Researcher: The target is a DUF7674 domain-containing protein from Neisseriaceae.

Target sequence: MNYDQFLNKIKGISLISLSIDKFISEWGDDLPVMLFGEIGKTIVNNLSNFSINECNDIFAYIEEGMLSGEELLKNCIATGLLESMYNSSQKENNWLNINNMLDPLSRQYVDEWINIGE

Starting nanobody sequence: QVQLQESGGGLVQPGGSLRLSCAASGFTFSKYQMYWVRQAPEKGLEWVSTIRWSGYNGYYKDSVKGRFTVSRDNAKNTLYLQMNSLKPEDAAQYYCATDDYDGDESLYRGQGTQVTVSS

Structure prediction before any mutation:
């Protein structure tokens, strides 16, 4: 899976597609890690607004990207999307719900990331 | 209020080096991922580098990998970009940036510092 393939898949979810389009209109299309940070914020801030199928798709796409993605995509998911999900979830008080929806590889990354700092 | 102030830009010859600094205030710097982005004249913003809040890992755009090193000093609330082997295509206004997790903005960035590479 490459960067563009992931974006095409996740833009199938309308709230995420709107957030991507807004980010690109304001900041351009050459900030891949920061765009993925916006996707992470959008997921956390709208978690209760996604359908069950949309949630399943979101977290499956994230795990597929972490498992079989090219280096650019893996970096964007890891350092952009997953880290912003953790940071945003602290404000929304929904990290437990987010963490329970993460599949094994994505969850392992976030757990290691939390523990590396202080 | 988040404030980011870049410094250390200047004029260098191709193959030269510069070290950029970004002084941060108005937020808990040690809890935030930081970015370097750049903008060449009449072009859009371009991602250059990311550093995790711990300073443990840096991530880079392929065209600068091996030449640029991002680092941070959380005790001094300062982000750094060491730029080596500079090329004419690296000439740009350089900004440090961070995400807005608490407000309506997608990002915060400073006013930037100019890097010029000319023979």
């Amino acid at each position: 899976m490459n960067y563009d393939q992931f974006l095409n898949k996740i833009k199938g979810i309308s709230l995420i597609s709107l957030s991507i389009d807004k980010f690109i209109s304001e900041w351009g299309d050459d900030l891949p890690v920061m765009l993925f940070g916006e996707i992470g914020k959008t997921i956390v801030n709208n978690l209760s607004n996604f359908s069950i199928n949309e949630c399943n798709d979101i977290f499956a796409y994230i795990e597929e990207g972490m498992l079989s993605g090219e280096e650019l995509l893996k970096n964007c998911i890891a350092t952009g999307l997953l880290e912003s999900m953790y940071n945003s979830s602290q404000k929304e008080n929904n990290w437990l719900n987010i963490n329970n929806m993460l599949d094994p590889l994505s969850r392992q990354y976030v757990d290691e990331w939390i523990n590396i700092g202080e | 209020q988040v404030q980011l102030q870049e410094s250390g830009g200047g004029l260098v010859q191709p193959g030269g080096s510069l070290r950029l600094s970004c002084a941060a205030s108005g937020f808990t710097f040690s809890k935030y991922q930081m970015y370097w982005v750049r903008q060449a004249p009449e072009k859009g913003l371009e991602w250059v580098s990311t550093i995790r809040w711990s300073g443990y890992n840096g991530y880079y755009k392929d065209s600068v990998k091996g030449r640029f090193t991002v680092s941070r000093d959380n005790a001094k609330n300062t982000l750094y970009l060491q730029m080596n082997s500079l090329k004419p295509e690296d000439a740009a206004q350089y900004y440090c940036a961070t995400d807005d997790y608490d407000g309506d903005e997608s990002l915060y960035r400073g006013q930037g510092t100019q890097v010029t590479v000319s023979s």

Modeller: All structures and outcomes here are predicted rather than measured, and real binding may differ.

Researcher: Numbering each chain sequentially, what does T50Y/D100Q do to the nanobody?

Modeller: It is predicted to bind worse than the start. T50 in CDR2 originally grazes target V33, while D100 in CDR3 makes a backbone hydrogen bond to target K41. The mutant cannot be placed reliably on the target, so its contacts offer no explanation.

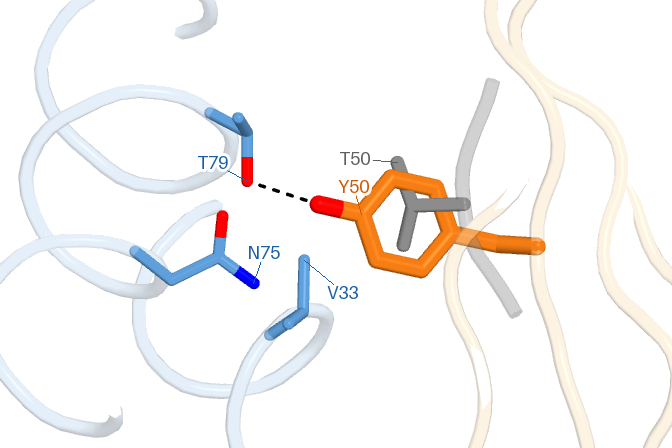
T50Y near target V33, N75 and T79, with the old side chain gray, the new one orange and target residues blue. Here and below, any dashes link polar atoms that lie close in one sampled model; some don't hold up in repeat predictions, and the text doesn't count them.

Researcher: What about Q33N/D100W?

Modeller: This is expected to be a weaker binder than the start. Q33 in CDR1 hydrogen-bonds to the backbone of target T79, and the shorter asparagine might not reach it. The new pose is uncertain, however, and the bulky tryptophan could also be responsible.

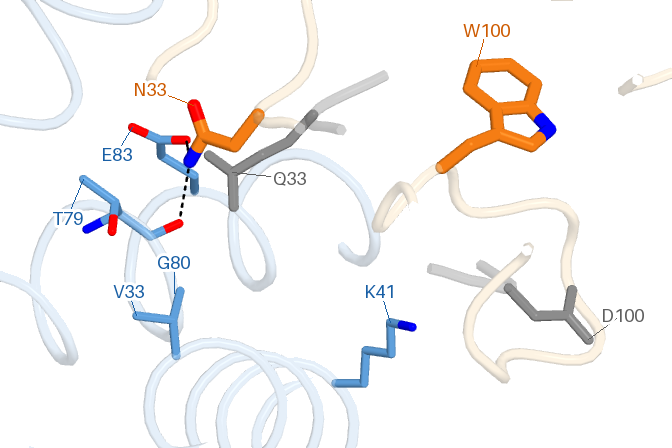
Q33N/D100W with target V33, K41, T79, G80 and E83.

Researcher: How does T50L/Y101A compare?

Modeller: It is predicted to bind worse than the start. Y101 in CDR3 lies against target S84 and N87 and hydrogen-bonds to the latter. Alanine removes both ring and hydroxyl, a plausible cost, though there is no dependable pose and T50L may contribute.

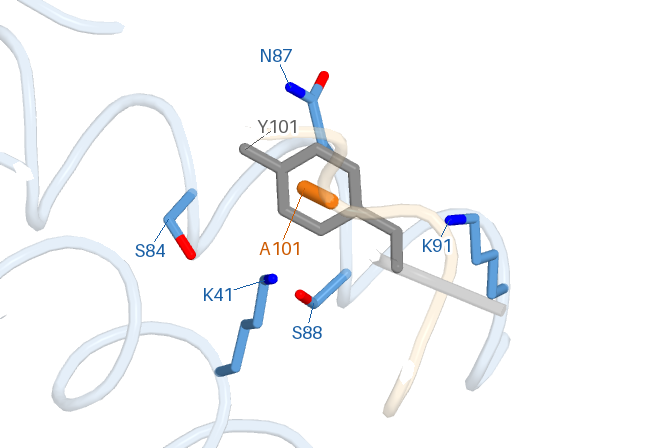
Y101A beside target S84, N87, S88 and K91.

Researcher: And A97Q/D100W, both in CDR3?

Modeller: Weaker binding than the start is expected. A97 only brushes target M34. Both replacements need more room, but without a trustworthy placement, crowding is just a guess.

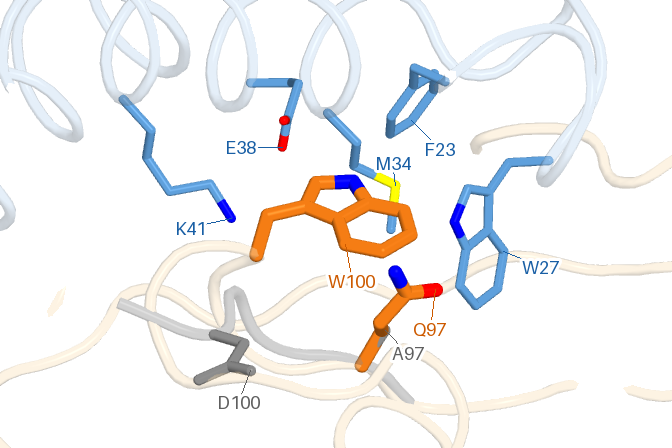
A97Q/D100W laid onto the starting pose, near target W27, M34, E38 and K41.

Researcher: What happens with R52L/D100Y?

Modeller: The mutant is predicted to bind worse than the start. R52 in CDR2 forms a salt bridge with target E83 and rests against target W113. Leucine cannot keep the charge pair, but the new contacts are unresolved, and the loss could equally come from D100Y.

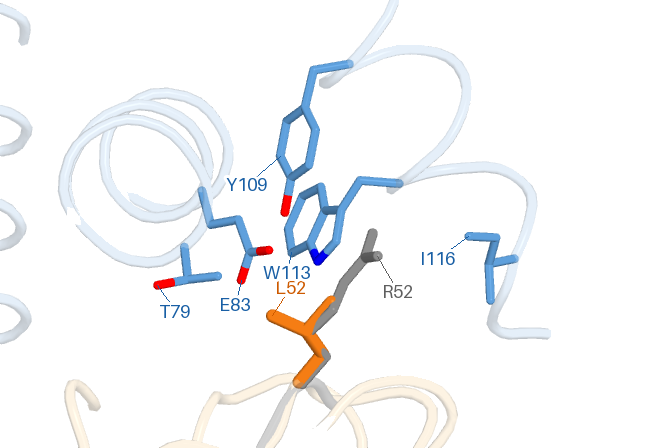
R52L laid onto the starting pose, with target E83, W113 and I116.

Researcher: How about Q33Y/L107V?

Modeller: It is expected to be a weaker binder than the start. L107 in CDR3 nestles against target F23, W27 and M34, a hydrophobic patch that the shorter valine may fill less well. Tyrosine could also disrupt the bond from position 33 to target T79. The pose is too uncertain to confirm either idea.

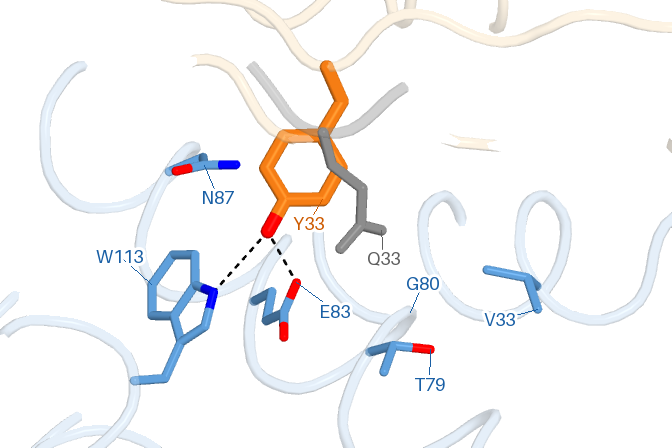
Q33Y among target V33, T79, G80 and E83.

Researcher: And Y56N/S106A?

Modeller: This is predicted to bind worse, so the start remains the current lead. Y56 in CDR2 contacts target I116. S106 in CDR3 touches target F23 and hydrogen-bonds to target E38 and, through its backbone, target K41. Losing the ring or the serine hydroxyl could matter, though no reliable pose emerges.

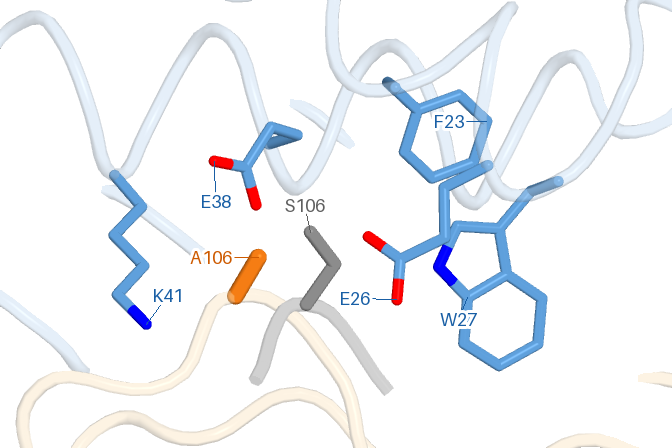
S106A near target F23, E38 and K41.

Researcher: What does W53F/D99H do?

Modeller: It is predicted to bind far better and becomes the current lead. In CDR2, F53 keeps tryptophan's contacts with target W113 and G117. In CDR3, D99 has no steady partner, whereas H99 meets target M34. Binder Y101 switches its hydrogen bond from target N87 to S84 and adds contact with S88, while the binder's G103 backbone bonds to target K91. The D100 bond to target K41 and the D102 salt bridge to target K91 disappear. Histidine may suit the nonpolar methionine better than a charged aspartate does, but neither substitution is seen alone.

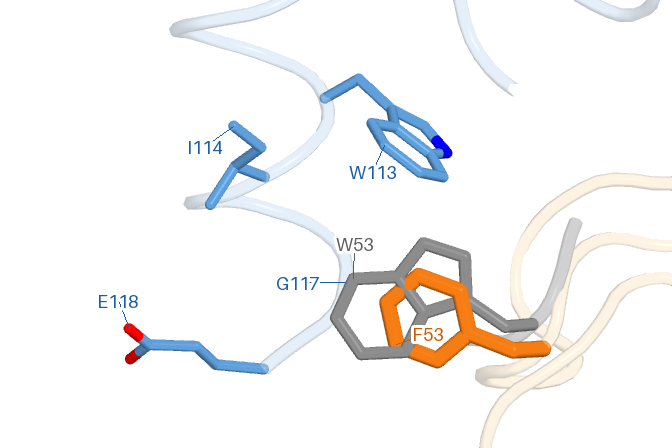
W53F beside target W113, I114, G117 and E118.

Researcher: Building on that, how does Y32G/T50R fare?

Modeller: It is expected to be a far weaker binder than the current lead. Glycine in CDR1 loses Y32's contact with target N87. Position 50 goes from grazing target V33 to hydrogen-bonding with target T79, and CDR2 gains contacts with target E118. Yet Q33 loses its bond to target T79 and Y35 its contact with target V33, suggesting that the new interactions displace more useful ones.

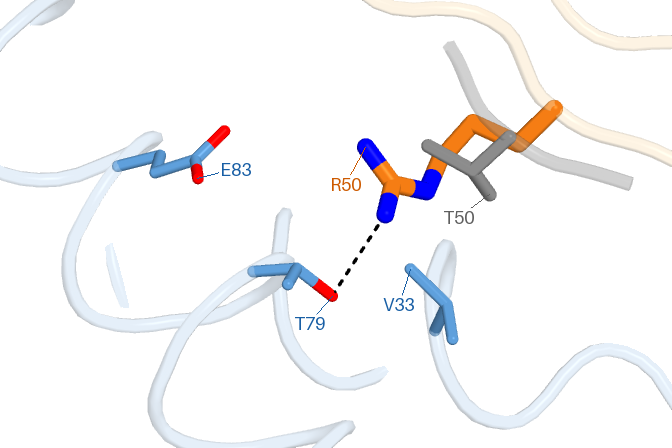
T50R with target V33, T79 and E83.

Researcher: What about swapping CDR3 neighbours, with G103D/D104G?

Modeller: Predicted binding is far worse than for the current lead. D103 loses glycine's backbone bond to target K91 and only skims target K41. Position 104 trades a faint contact with target K41 for a backbone bond to target K22. Although D102 regains its salt bridge, Y32 leaves target N87 and Y101 loses its bond to target S84. Moving the flexible glycine may reshape the loop unfavorably.

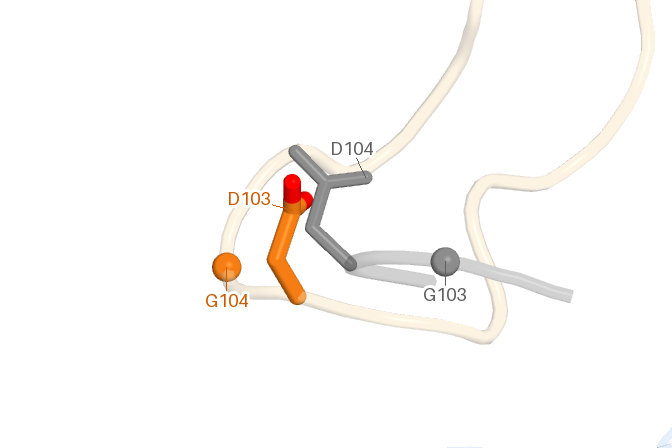
G103D/D104G with the old binder laid onto the new pose and no target residue close enough to draw.

Researcher: And Y59H/E105D?

Modeller: It is predicted to bind worse than the current lead. Y59 in CDR2 rests on target T79, which histidine hardly reaches. In CDR3, D105 keeps glutamate's contacts with target K41 and gains a salt bridge to target K91, but loses hydrogen bonds to target N45 and S88. Shorter reach at either position may outweigh the new charge pair.

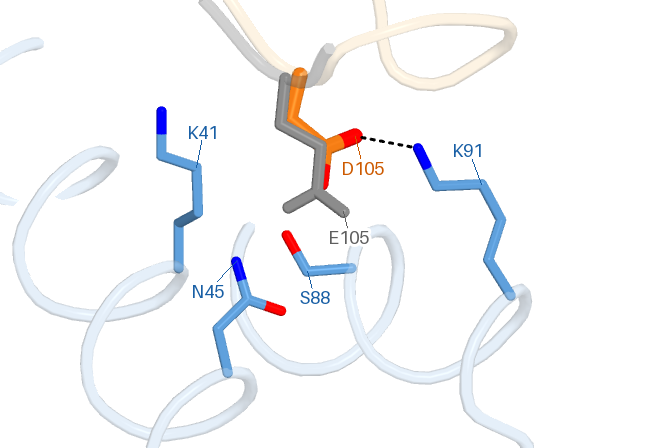
E105D among target K41, N45, S88 and K91.

Researcher: What is the effect of H99K/D102W?

Modeller: A far weaker binder than the current lead is expected. H99 sits against target M34, while D102 only brushes target K91. Lysine's charge might be awkward beside methionine, or tryptophan might disturb the loop, but the mutant has no dependable placement.

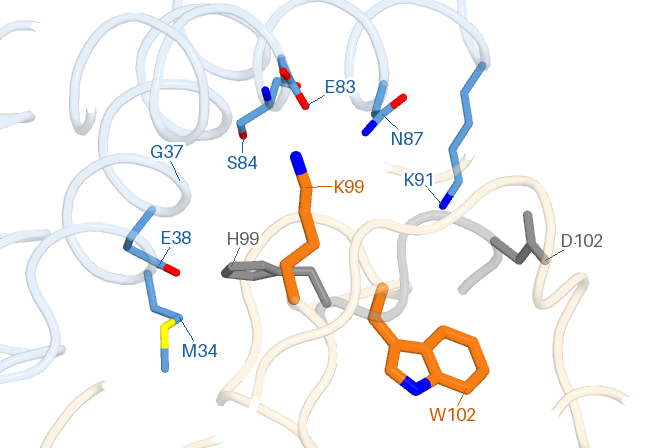
H99K/D102W laid onto the current lead's pose, near target M34, E38 and K91.

Researcher: How does R52F/Y56L do?

Modeller: It is predicted to bind worse than the current lead. F52 gives up arginine's salt bridge to target E83 and its contact with W113, making only glancing contacts with target T79, E83 and Y109. L56 scarcely reaches target I116, where tyrosine sits closely. Hydrophobic character seems insufficient without a matching shape.

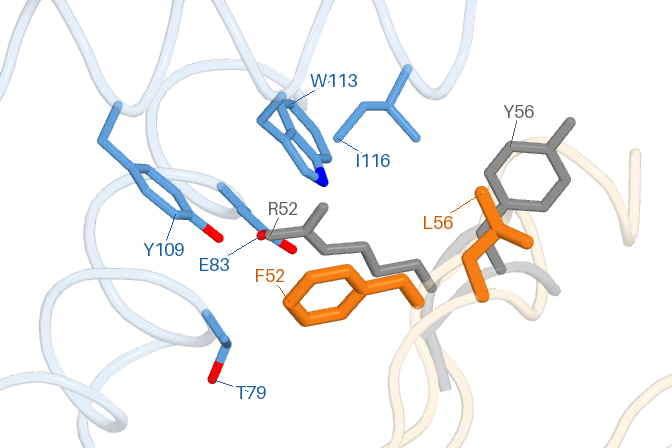
R52F/Y56L with target E83, Y109, W113 and I116.

Researcher: And Y101T/S106W?

Modeller: This is expected to be a much weaker binder than the current lead. Threonine probably cannot span target S84, N87 and S88 as Y101 does. S106 now only grazes target K41, but that need not mean there is room for tryptophan. The new pose is too uncertain to check either explanation.

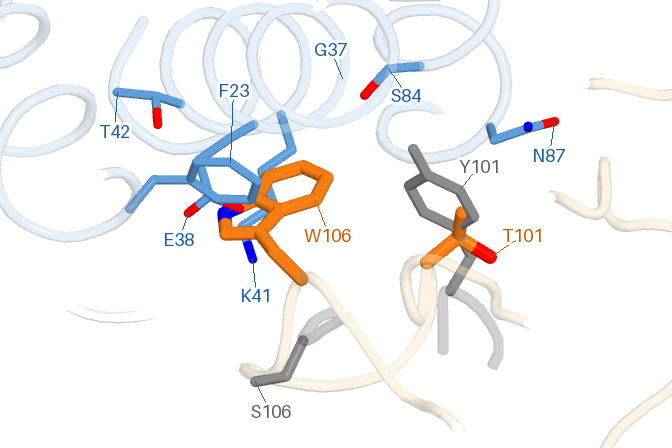
Y101T/S106W laid onto the current lead's pose, with target F23, K41, S84 and N87.

Researcher: What about Y32N/E105Q?

Modeller: It is predicted to bind worse than the current lead. N32 loses tyrosine's contact with target N87. Q105 still hydrogen-bonds to target N45 and S88, so those bonds appear not to require a charge, but its backbone bond to target K41 goes. Binder H99 also leaves target M34, so the cost may be spread around.

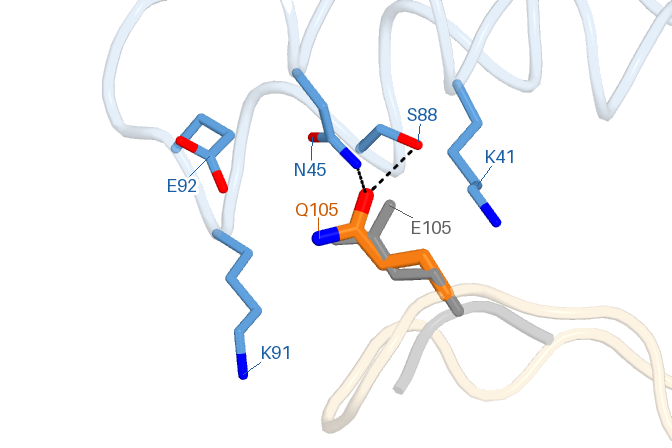
E105Q near target K41, N45, S88 and K91.

Researcher: How does Y101V/D102A compare?

Modeller: Binding is predicted to be far worse than for the current lead. Valine has neither Y101's broad ring nor a side-chain group to bond with target S84, and alanine removes a charge near target K91. No reliable pose emerges. Every mutant replacing Y101 fares poorly, which suggests it matters, although each carries another substitution.

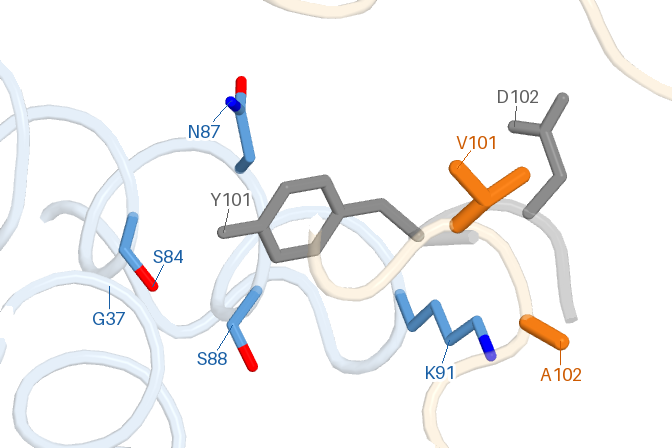
Y101V/D102A laid onto the current lead's pose, beside target S84, N87, S88 and K91.

Researcher: And H99G/D102Q?

Modeller: It is expected to be a far weaker binder than the current lead. Glycine removes the side chain that meets target M34 and may loosen CDR3, while glutamine neutralizes the residue near target K91. The placement is uncertain, and D102Q cannot be dismissed merely because D102's contact is light.

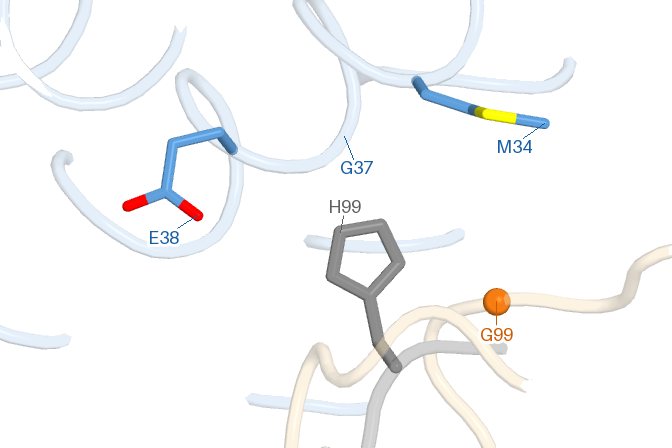
H99G with target M34, G37 and E38.

Researcher: What does R52I/S54N do in CDR2?

Modeller: It is predicted to bind far better and becomes the current lead, retaining W53F/D99H. I52 gives up the salt bridge to target E83 but keeps contact with target W113 and adds I116. Where S54 touches target G117, N54 hydrogen-bonds to the backbone of target I116. Binder F53 shifts from target G117 to I116, and binder Y56 picks up target G117. Compact, branched isoleucine may fit this patch better than phenylalanine, but N54 could account for much of the gain, especially as the mutant with the similar leucine at 52 fares poorly.

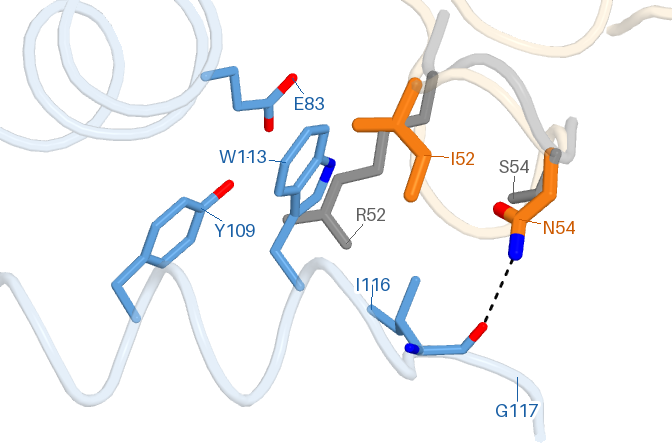
R52I/S54N beside target E83, W113, I116 and G117.

Researcher: How about H99L/E105Q on that background?

Modeller: It is predicted to bind worse than the current lead. L99 contacts target G37 instead of M34. Q105 keeps the backbone bond to target K41 but loses those to target N45 and S88, the reverse of its behavior in Y32N/E105Q, so its effect seems to depend on context. Y101 and G103 also lose their bonds to target S84 and K91, suggesting a wider CDR3 shift.

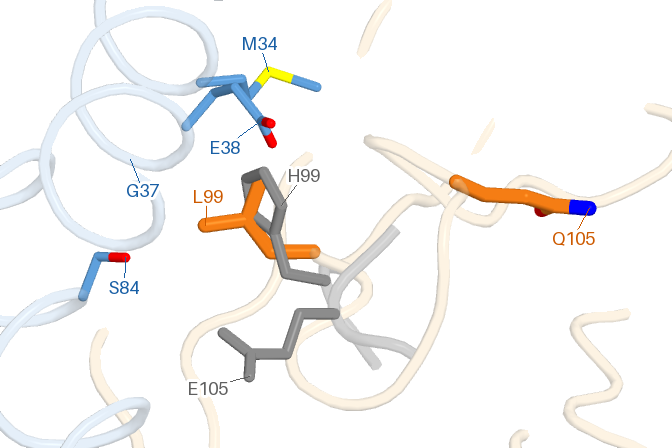
H99L/E105Q with the old binder laid onto the new pose, near target M34, G37, E38 and S84.

Researcher: Which design ranks highest overall?

Modeller: The one carrying R52I/W53F/S54N/D99H. It is predicted to bind far better than the start, with a confidently modelled interface.

Its sequence: QVQLQESGGGLVQPGGSLRLSCAASGFTFSKYQMYWVRQAPEKGLEWVSTIIFNGYNGYYKDSVKGRFTVSRDNAKNTLYLQMNSLKPEDAAQYYCATHDYDGDESLYRGQGTQVTVSS

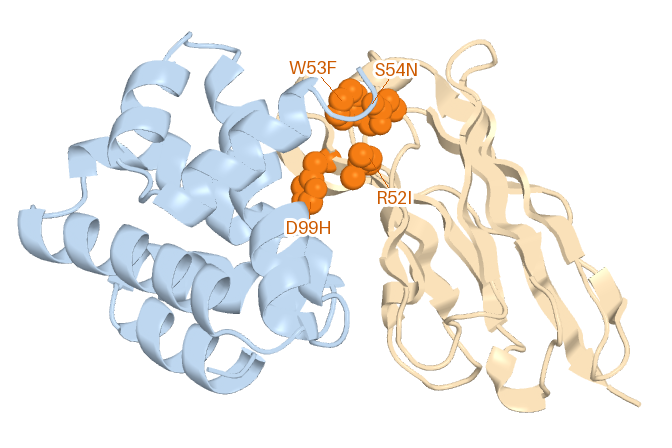
The whole final complex, with the target pale blue, the binder pale orange and side chains that differ from the start as orange spheres.

Researcher: What does this target want from a binder?

Modeller: The predictions favor close hydrophobic contact in two areas. Binder Y35 and L107, with framework V37, L45 and W47, cover the target surface around W27, L31, V33 and M34, though those framework positions are never varied. At target W113 and I116, they favor a CDR2 combining a branched aliphatic residue at 52, aromatics at 53 and 56, and an amide at 54 that bonds to the target backbone.

Elsewhere, the favored binder has histidine at 99 against target M34, tyrosines at 32 and 101 by target N87, and glutamine at 33 and tyrosine at 59 by target T79. It keeps glycine at 103 beside target K91 and glutamate at 105 reaching target N45 and S88.

The predictions discourage shrinking those tyrosines, moving the glycine, enlarging position 50 or gaining salt bridges at the expense of close fit and existing hydrogen bonds. Because the substitutions come in pairs, these preferences are firmer for the combinations than for any single residue.